Design review of a nanobody against a Bacilli 2',3'-cyclic-nucleotide 2'-phosphodiesterase

Target sequence: MNVLFIGDVTGKSGLQYVKEVLPKLLATHDVDLVIANAENSAWNGRGITSASVEFLYDCGVEIVTLGNHVWDQKEAQELIAHDDRIVRPANLPVGVPGRGYTVCSVGKHRFAVVSLIGRTFMGLSDCPFRALDRIVDELGHDVKHIFVDFHGEATSEKIAFGFYADGKVSAVVGTHTHVQTADERILPKKTAYLTDVGMTGPKDGVLGMKRDVVIQRFLDQMPAKYEVADGARQFSAVFITLRDDGMASSIERMYITE

Starting nanobody: QVQLVESGGGLVQAGGSLKVSCAASGRSFSRLNMAWFRQAPGKEREFVSGITNDGSTYYADSVKGRFTISRDNTKNTVSLQMDSLKPEDTAVYYCAATLTELGPFSSARRFHYWGQGTQVTVSS

A model of the two together, with the target as the first chain:
Amino acid sequence: MNVLFIGDVTGKSGLQYVKEVLPKLLATHDVDLVIANAENSAWNGRGITSASVEFLYDCGVEIVTLGNHVWDQKEAQELIAHDDRIVRPANLPVGVPGRGYTVCSVGKHRFAVVSLIGRTFMGLSDCPFRALDRIVDELGHDVKHIFVDFHGEATSEKIAFGFYADGKVSAVVGTHTHVQTADERILPKKTAYLTDVGMTGPKDGVLGMKRDVVIQRFLDQMPAKYEVADGARQFSAVFITLRDDGMASSIERMYITE
Amino acid sequence: QVQLVESGGGLVQAGGSLKVSCAASGRSFSRLNMAWFRQAPGKEREFVSGITNDGSTYYADSVKGRFTISRDNTKNTVSLQMDSLKPEDTAVYYCAATLTELGPFSSARRFHYWGQGTQVTVSS
Repeated sequence: MNVLFIGDVTGKSGLQYVKEVLPKLLATHDVDLVIANAENSAWNGRGITSASVEFLYDCGVEIVTLGNHVWDQKEAQELIAHDDRIVRPANLPVGVPGRGYTVCSVGKHRFAVVSLIGRTFMGLSDCPFRALDRIVDELGHDVKHIFVDFHGEATSEKIAFGFYADGKVSAVVGTHTHVQTADERILPKKTAYLTDVGMTGPKDGVLGMKRDVVIQRFLDQMPAKYEVADGARQFSAVFITLRDDGMASSIERMYITE
Repeated sequence: QVQLVESGGGLVQAGGSLKVSCAASGRSFSRLNMAWFRQAPGKEREFVSGITNDGSTYYADSVKGRFTISRDNTKNTVSLQMDSLKPEDTAVYYCAATLTELGPFSSARRFHYWGQGTQVTVSS
């Protein structure tokens, strides 16, 4: 079973590059499930819209995960509440719209996609480590394939979570920082791990945003309105092969640029 | 990226039988949970029957014992055999699909792919 996960799709530029790259990957790789982090996919790079999510579905993305920008667009609550292909962090407060995981079928197997958000240098949420344990218990023994998007800032929290989840889930991939890490591996108990998948979108920006505005803010510490950068684009993804028992056999980091 | 096309609608007398079919194209047919919905003029779209990817079947109370849903994963089709048809079965019949797990009977909003519909008319 082969899973392709696309990191933080950013703005209209990122969406368009998914449209260009993903069909080529599907033609050259035997992909069974396509997942994307879409929390920056709104055209302004903040949150999701119906248009941005439908664009991803039309490209071949099947499940989307979110992060800390989950509520940034006015239409997000209704969209998340009513589309079970959209997975928001499971460890947000009780009562928020949507679900923290969804289950689909891949071949003869039940496959869970889970979103979790880290807490270190981020907003308030429930413990993601204990939320994972609750989710694994709720899924039961019949769901052997469990894929986790861990949306986190601190690498220490992401790595600690990876080892905590080792042998409990099929894969843990990190998102949020927009910088792809080169630490892809199979953990000792056979969970696939990568600290951060990186961002899909503008390459010649600061985490996808226009350089001049971001640089000026660091120089003068004055409030600034960030905009999605123009120009060359990057595609950040990970390709993971899972066994029938739900454990990972390989992980391949993908970084495609213009 | 899933396209659904219904066929087999038409005019039939009350007490007659009709079979509607839904052909799916695109990847992942064997992963789809499939359903039939119907909409009569001036009414809301209502659930008729569903079939999961593993072959479990569900029926609305109004059609139990008269309608039979089936799937053929080799032909990428879902069919609805409709027997003992009544004038109140007159509607546009829509094929619908989702990749996510189909729980107990679901509302139309849980299905993400829809066909264009096929007209079934039952004359008295």

The site ran along the target's V103–V106 strand and nearby loops carrying D32, E62, D84 and R85. The starting binder met the D32/E62 side with CDR1, reached the strand with all three CDRs, and covered the H82–R85 stretch with CDR3. Numbering is sequential along each chain and follows no antibody scheme. All structures and binding outcomes here were computed, and none was measured.

Trial 1. R31->Y and L99->D were applied to the starting design, the first incumbent. Binder R31 had formed a salt bridge with target E62, hydrogen-bonded to the D32 and S105 backbones, and rested against S105 and V106. Binder L99 had also leaned on E62. The pair was predicted to impair binding severely and was dropped. No reliable pose emerged, but an aspartate beside E62 could have been repelled just as a neighbouring positive charge was removed.

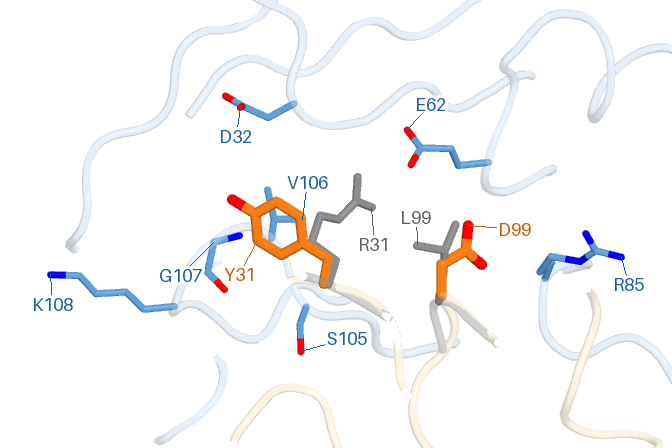
R31->Y and L99->D near target D32, E62 and S105, with the variant overlaid on the earlier pose, old side chains gray, new ones orange and target residues blue. The close-ups each come from a single predicted structure, whose polar contacts are dashed; a bond that most other predictions lack is treated as absent in the text.

Trial 2. R27->Y and R31->L replaced two CDR1 arginines. Both had paired with target E62, and R27 had also hydrogen-bonded to the target's V31 backbone. The model expected binding to fall sharply, so the incumbent stayed. The variant could not be placed with confidence. Removing both counter-charges to E62 was a plausible cause.

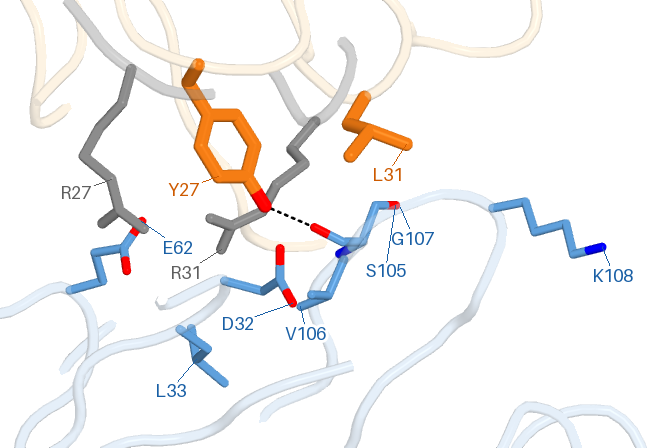
R27->Y and R31->L near target D32, E62 and S105.

Trial 3. H112->R changed a CDR3 histidine that had hydrogen-bonded to target D84 and R85 and lain against R85. Computed binding was much weaker, and the mutation was discarded. There was no trustworthy pose to inspect. Although the target's D83 and D84 might seem to invite arginine, its charge may have been repelled by R85.

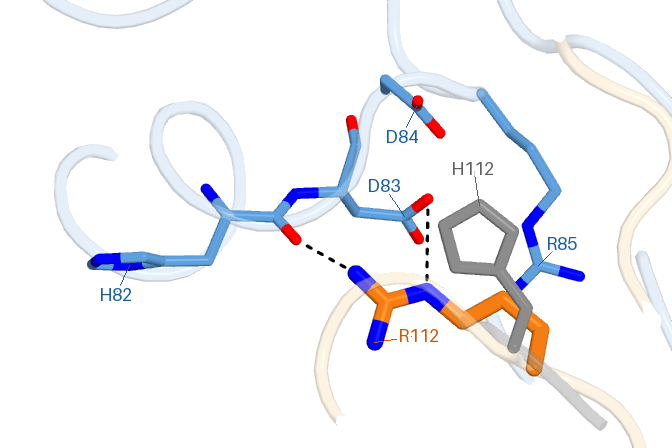
H112->R beside target H82, D83, D84 and R85.

Trial 4. R31->N shortened the binder side chain that had reached target E62 and the D32 and S105 backbones. The prediction was that binding improved, and this variant became the incumbent. N31 gave up the salt bridge, stayed against S105 and V106, and hydrogen-bonded to the G107 backbone. A compact amide probably suited the exposed backbone at the end of the strand, while binder R27 still supplied a partner for E62.

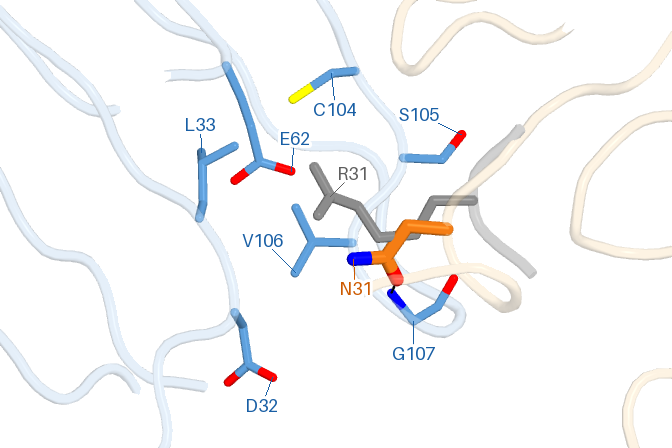
R31->N among target E62, S105, V106 and G107.

Trial 5. R27->S and R109->S removed an arginine from each side of the interface. In the incumbent, R27 had touched target L26, bonded to the V31 and D32 backbones, and paired with E62. R109 had paired with target E78 and both touched and hydrogen-bonded to H82. The modelled association deteriorated greatly, and neither mutation was kept. No dependable pose was found. Serine probably lacked the reach and charge for these contacts, though either loss could have dominated.

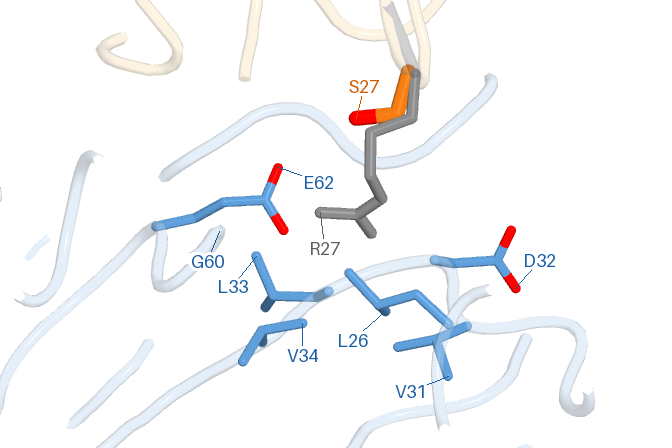
R27->S near target L26, V31, D32 and E62, with the variant overlaid on the earlier pose.

Trial 6. R27->N was combined with S28->I. R27 had linked target L26, V31, D32 and E62, whereas S28 had only grazed D32 and E62. By the model's reckoning, the variant was a far weaker binder than the incumbent, which stood. Its placement was uncertain. The amide that suited position 31 could not form a salt bridge here, and isoleucine may have sat poorly beside two acids.

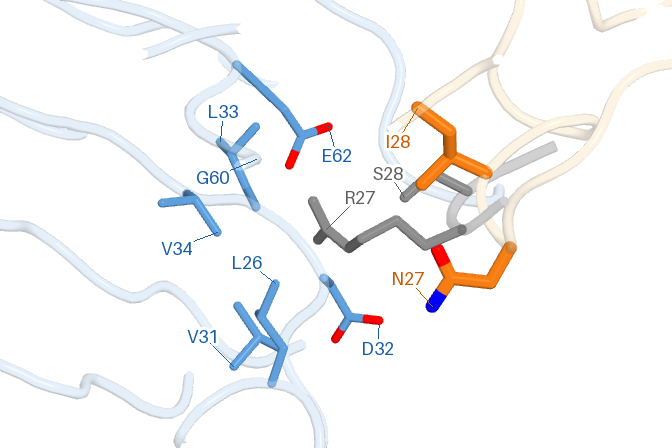
R27->N and S28->I near target V31, D32 and E62.

Trial 7. E101->G and R109->N altered CDR3. Binder E101 had lain against target V103, shared a backbone hydrogen bond with it, and formed a salt bridge with target R110. R109 had engaged target E78 and H82. These mutations were predicted to impair binding heavily and were set aside. With no credible pose, the cause remained open. Glycine may have loosened the pairing with the strand, and asparagine lacked arginine's charge and length.

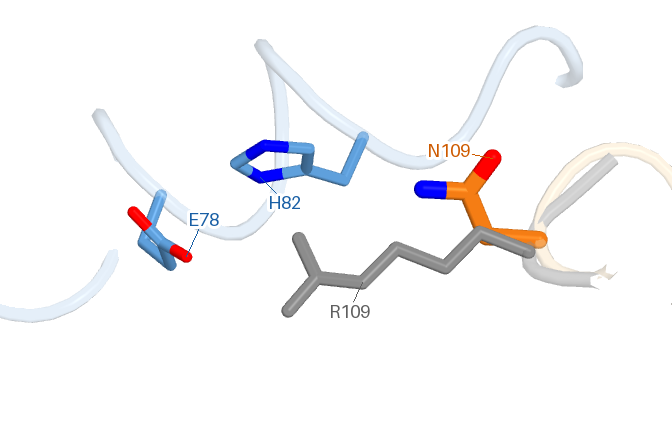
R109->N near target E78 and H82, with the variant overlaid on the earlier pose.

Trial 8. E101->L and H112->R replaced the binder's contacts with target V103 and R110 at one position and with D84 and R85 at the other. The model expected a steep fall in binding, and the incumbent was retained. The pose was again unresolved. Since H112->R alone had produced a large predicted loss, this trial said little about leucine.

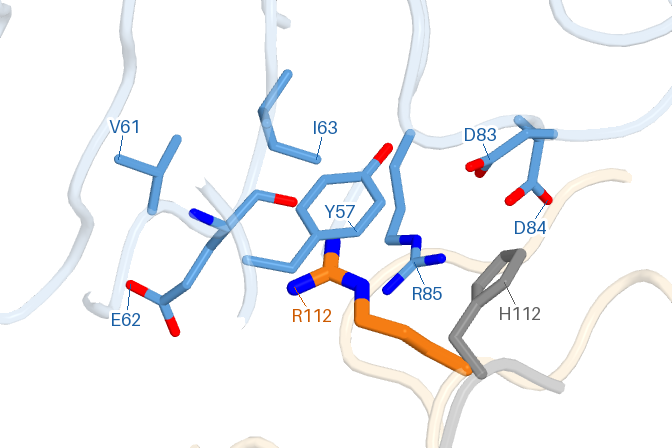
H112->R near target E62, D84 and R85, with the variant overlaid on the earlier pose.

Trial 9. L99->M and T100->I changed adjacent CDR3 residues. L99 had touched target E62 and shared a backbone hydrogen bond with S105, while T100 had touched and hydrogen-bonded to D84. Computed binding was tighter, and both mutations entered the incumbent. M99 kept the leucine's contacts and also reached target C104. I100 lost the hydrogen bond but lay against both D84 and R85, and binder H112 lost its hydrogen bond to R85. Broader packing seemingly outweighed the lost polar contacts, although neither mutation could be credited alone.

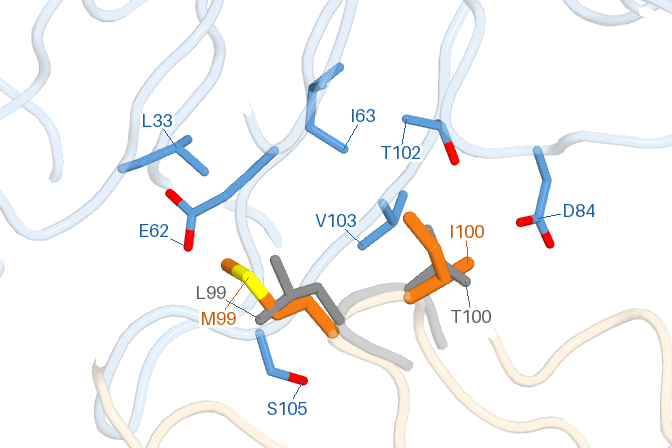
L99->M and T100->I among target L33, E62, D84 and S105.

Trial 10. E101->L was paired with H112->Y. E101 had held its backbone bond to target V103 and its salt bridge to target R110, touching both residues. H112 had bonded to D84 and rested on R85. The prediction was that binding improved, making this the new incumbent. L101 kept the backbone bond and spread across target V103, C104, S105 and R110. Y112 lay against D83 and R85 and bonded to the D84 backbone. Elsewhere, binder N31 and M99 gained hydrogen bonds with S105 and L102 reached D84, while N53 lost S105 and R109 lost its hydrogen bond to H82. Leucine on the strand and an uncharged ring on the loop probably repaid the lost salt bridge. The contrast with trial 8 also pointed to arginine as the problem there, although positions 99 and 100 had since changed.

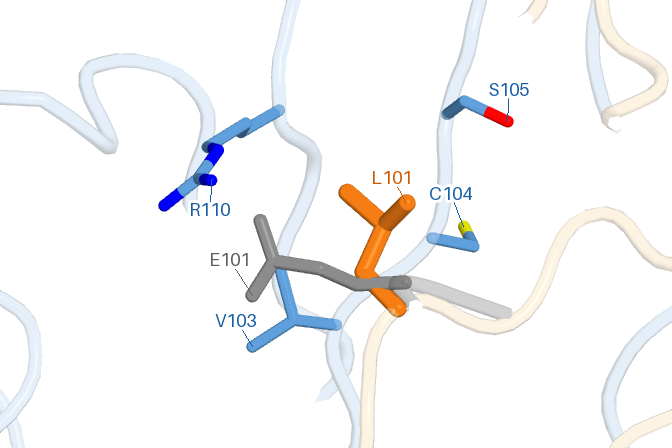
E101->L against target V103, C104, S105 and R110.

Trial 11. R27->F and N31->V made CDR1 more hydrophobic. R27 had retained its contacts with target L26, V31 and E62. N31 had been hydrogen-bonding with D32, S105 and G107 and touching V106. The modelled association deteriorated badly, and the pair was rejected. No convincing pose resulted. Neither new side chain could donate a hydrogen bond, which probably left the target's carbonyls and E62 short of partners.

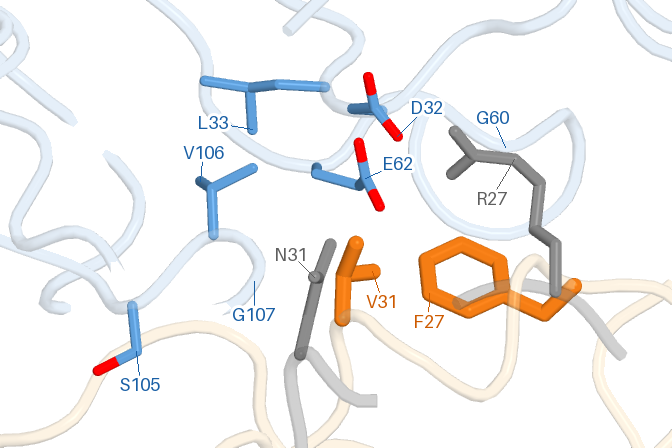
R27->F and N31->V near target D32, E62, S105 and G107.

Trial 12. R109->Y and Y112->K moved a positive charge along CDR3. R109 had bonded to the target's A81 backbone, touched H82 and paired with D84, though it sat close to the like charge of target R99. Y112 had covered D83 to R85. By the model's reckoning, this variant bound far more weakly than the incumbent, so it was not adopted. No pose could be trusted. Any relief near R99 may have been outweighed by losing the salt bridge or by putting lysine beside R85.

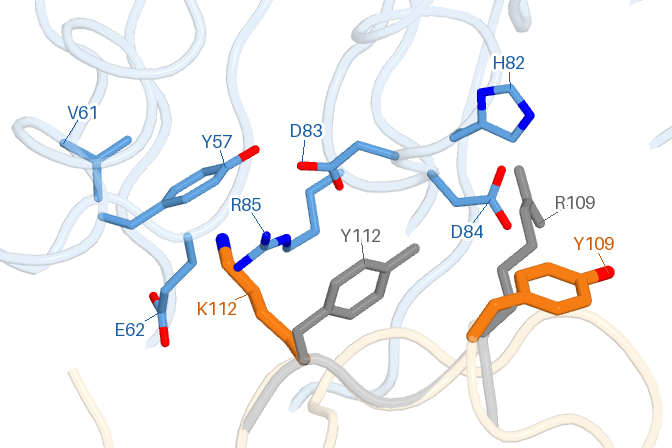
R109->Y and Y112->K near target H82, D84 and R85, with the variant overlaid on the earlier pose.

Trial 13. N31->R and L101->E restored two starting residues. N31 had bonded with target D32, S105 and G107, and L101 had covered V103 to S105 and R110. The reversions were predicted to impair binding substantially and were dropped. Their salt bridges to target E62 and R110 returned, and the binder's own R110 paired with D84. However, position 31 lost G107, position 101 lost C104 and S105, binder N33 and M99 each lost a hydrogen bond to S105, and R27 left L26. Close fit along the strand apparently mattered more than the added ion pairs.

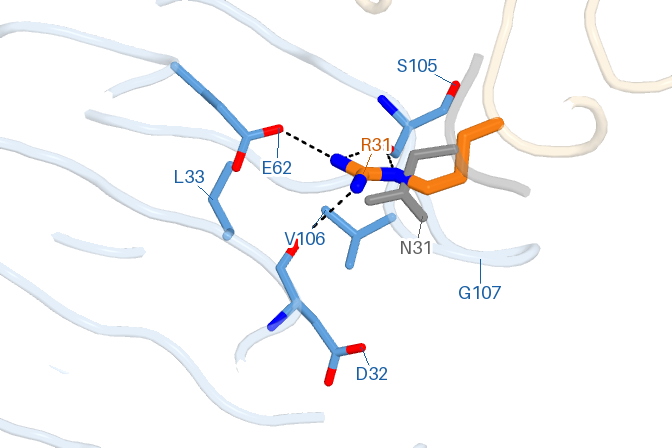
N31->R near target D32, E62, S105 and V106.

Trial 14. N31->K and Y112->R put positive charges where the binder had held the target's D32, S105, V106 and G107 on one side and D83 to R85 on the other. The model expected binding to fall a long way, and the incumbent remained. The pose shifted. K31 paired with target D30 and D32 and left the strand. R112 bonded to the Y57 and V61 backbones and touched Y57 and E62, but still lay near the like charge of R85. Binder I100 gained contacts with L33, E62 and I63, while N33 and N53 lost their bonds to S105 and G107. The new contacts apparently could not compensate for the weakened grip on the strand.

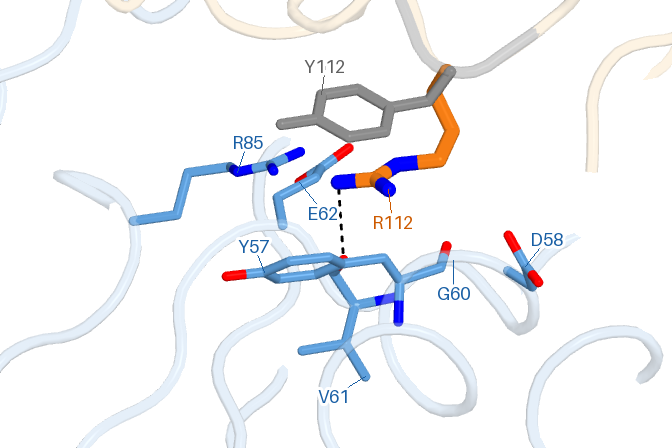
Y112->R near target Y57, V61, E62 and R85, with the old binder overlaid on the new pose.

The best design came from trial 10 and carried R31->N, L99->M, T100->I, E101->L and H112->Y. It was predicted to bind far better than the start, with a confidently modelled interface.

Final nanobody: QVQLVESGGGLVQAGGSLKVSCAASGRSFSNLNMAWFRQAPGKEREFVSGITNDGSTYYADSVKGRFTISRDNTKNTVSLQMDSLKPEDTAVYYCAATMILLGPFSSARRFYYWGQGTQVTVSS

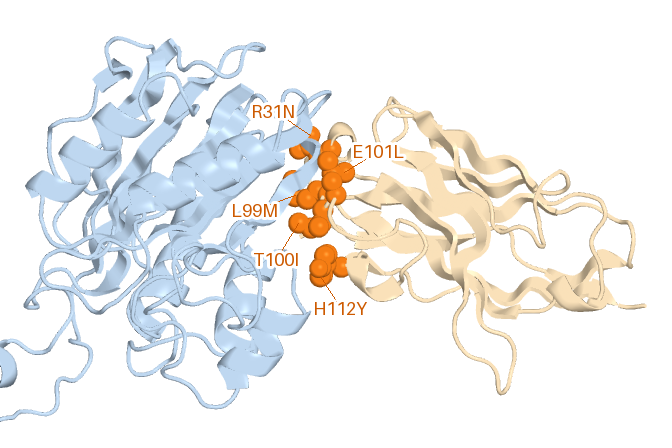
The final complex, with the target pale blue, the binder pale orange and side chains that differ from the start as orange spheres.

The predictions favored a binder fitted closely to the target's V103–G107 stretch. Binder positions 99 and 101 carried the backbone pairing with S105 and V103, and were best served by hydrophobic methionine and leucine. Position 31 favored a small, neutral amide, with binder N33 and N53 adding hydrogen bonds nearby. Over the target's D83–R85 loop, the preferred side chains were uncharged: isoleucine at 100, the original leucine at 102 and tyrosine at 112. Only the asparagine's benefit was isolated, as the other gains came in pairs.

The predictions also favored keeping binder R27 against target E62 and R109 beside H82 and D84, although both were only ever replaced alongside another mutation. They argued most directly against arginine at 112. More tentatively, they argued against lysine there, an acid at 99, glycine at 101, hydrophobic or positive residues at 31, and adding salt bridges at the cost of contact with the strand.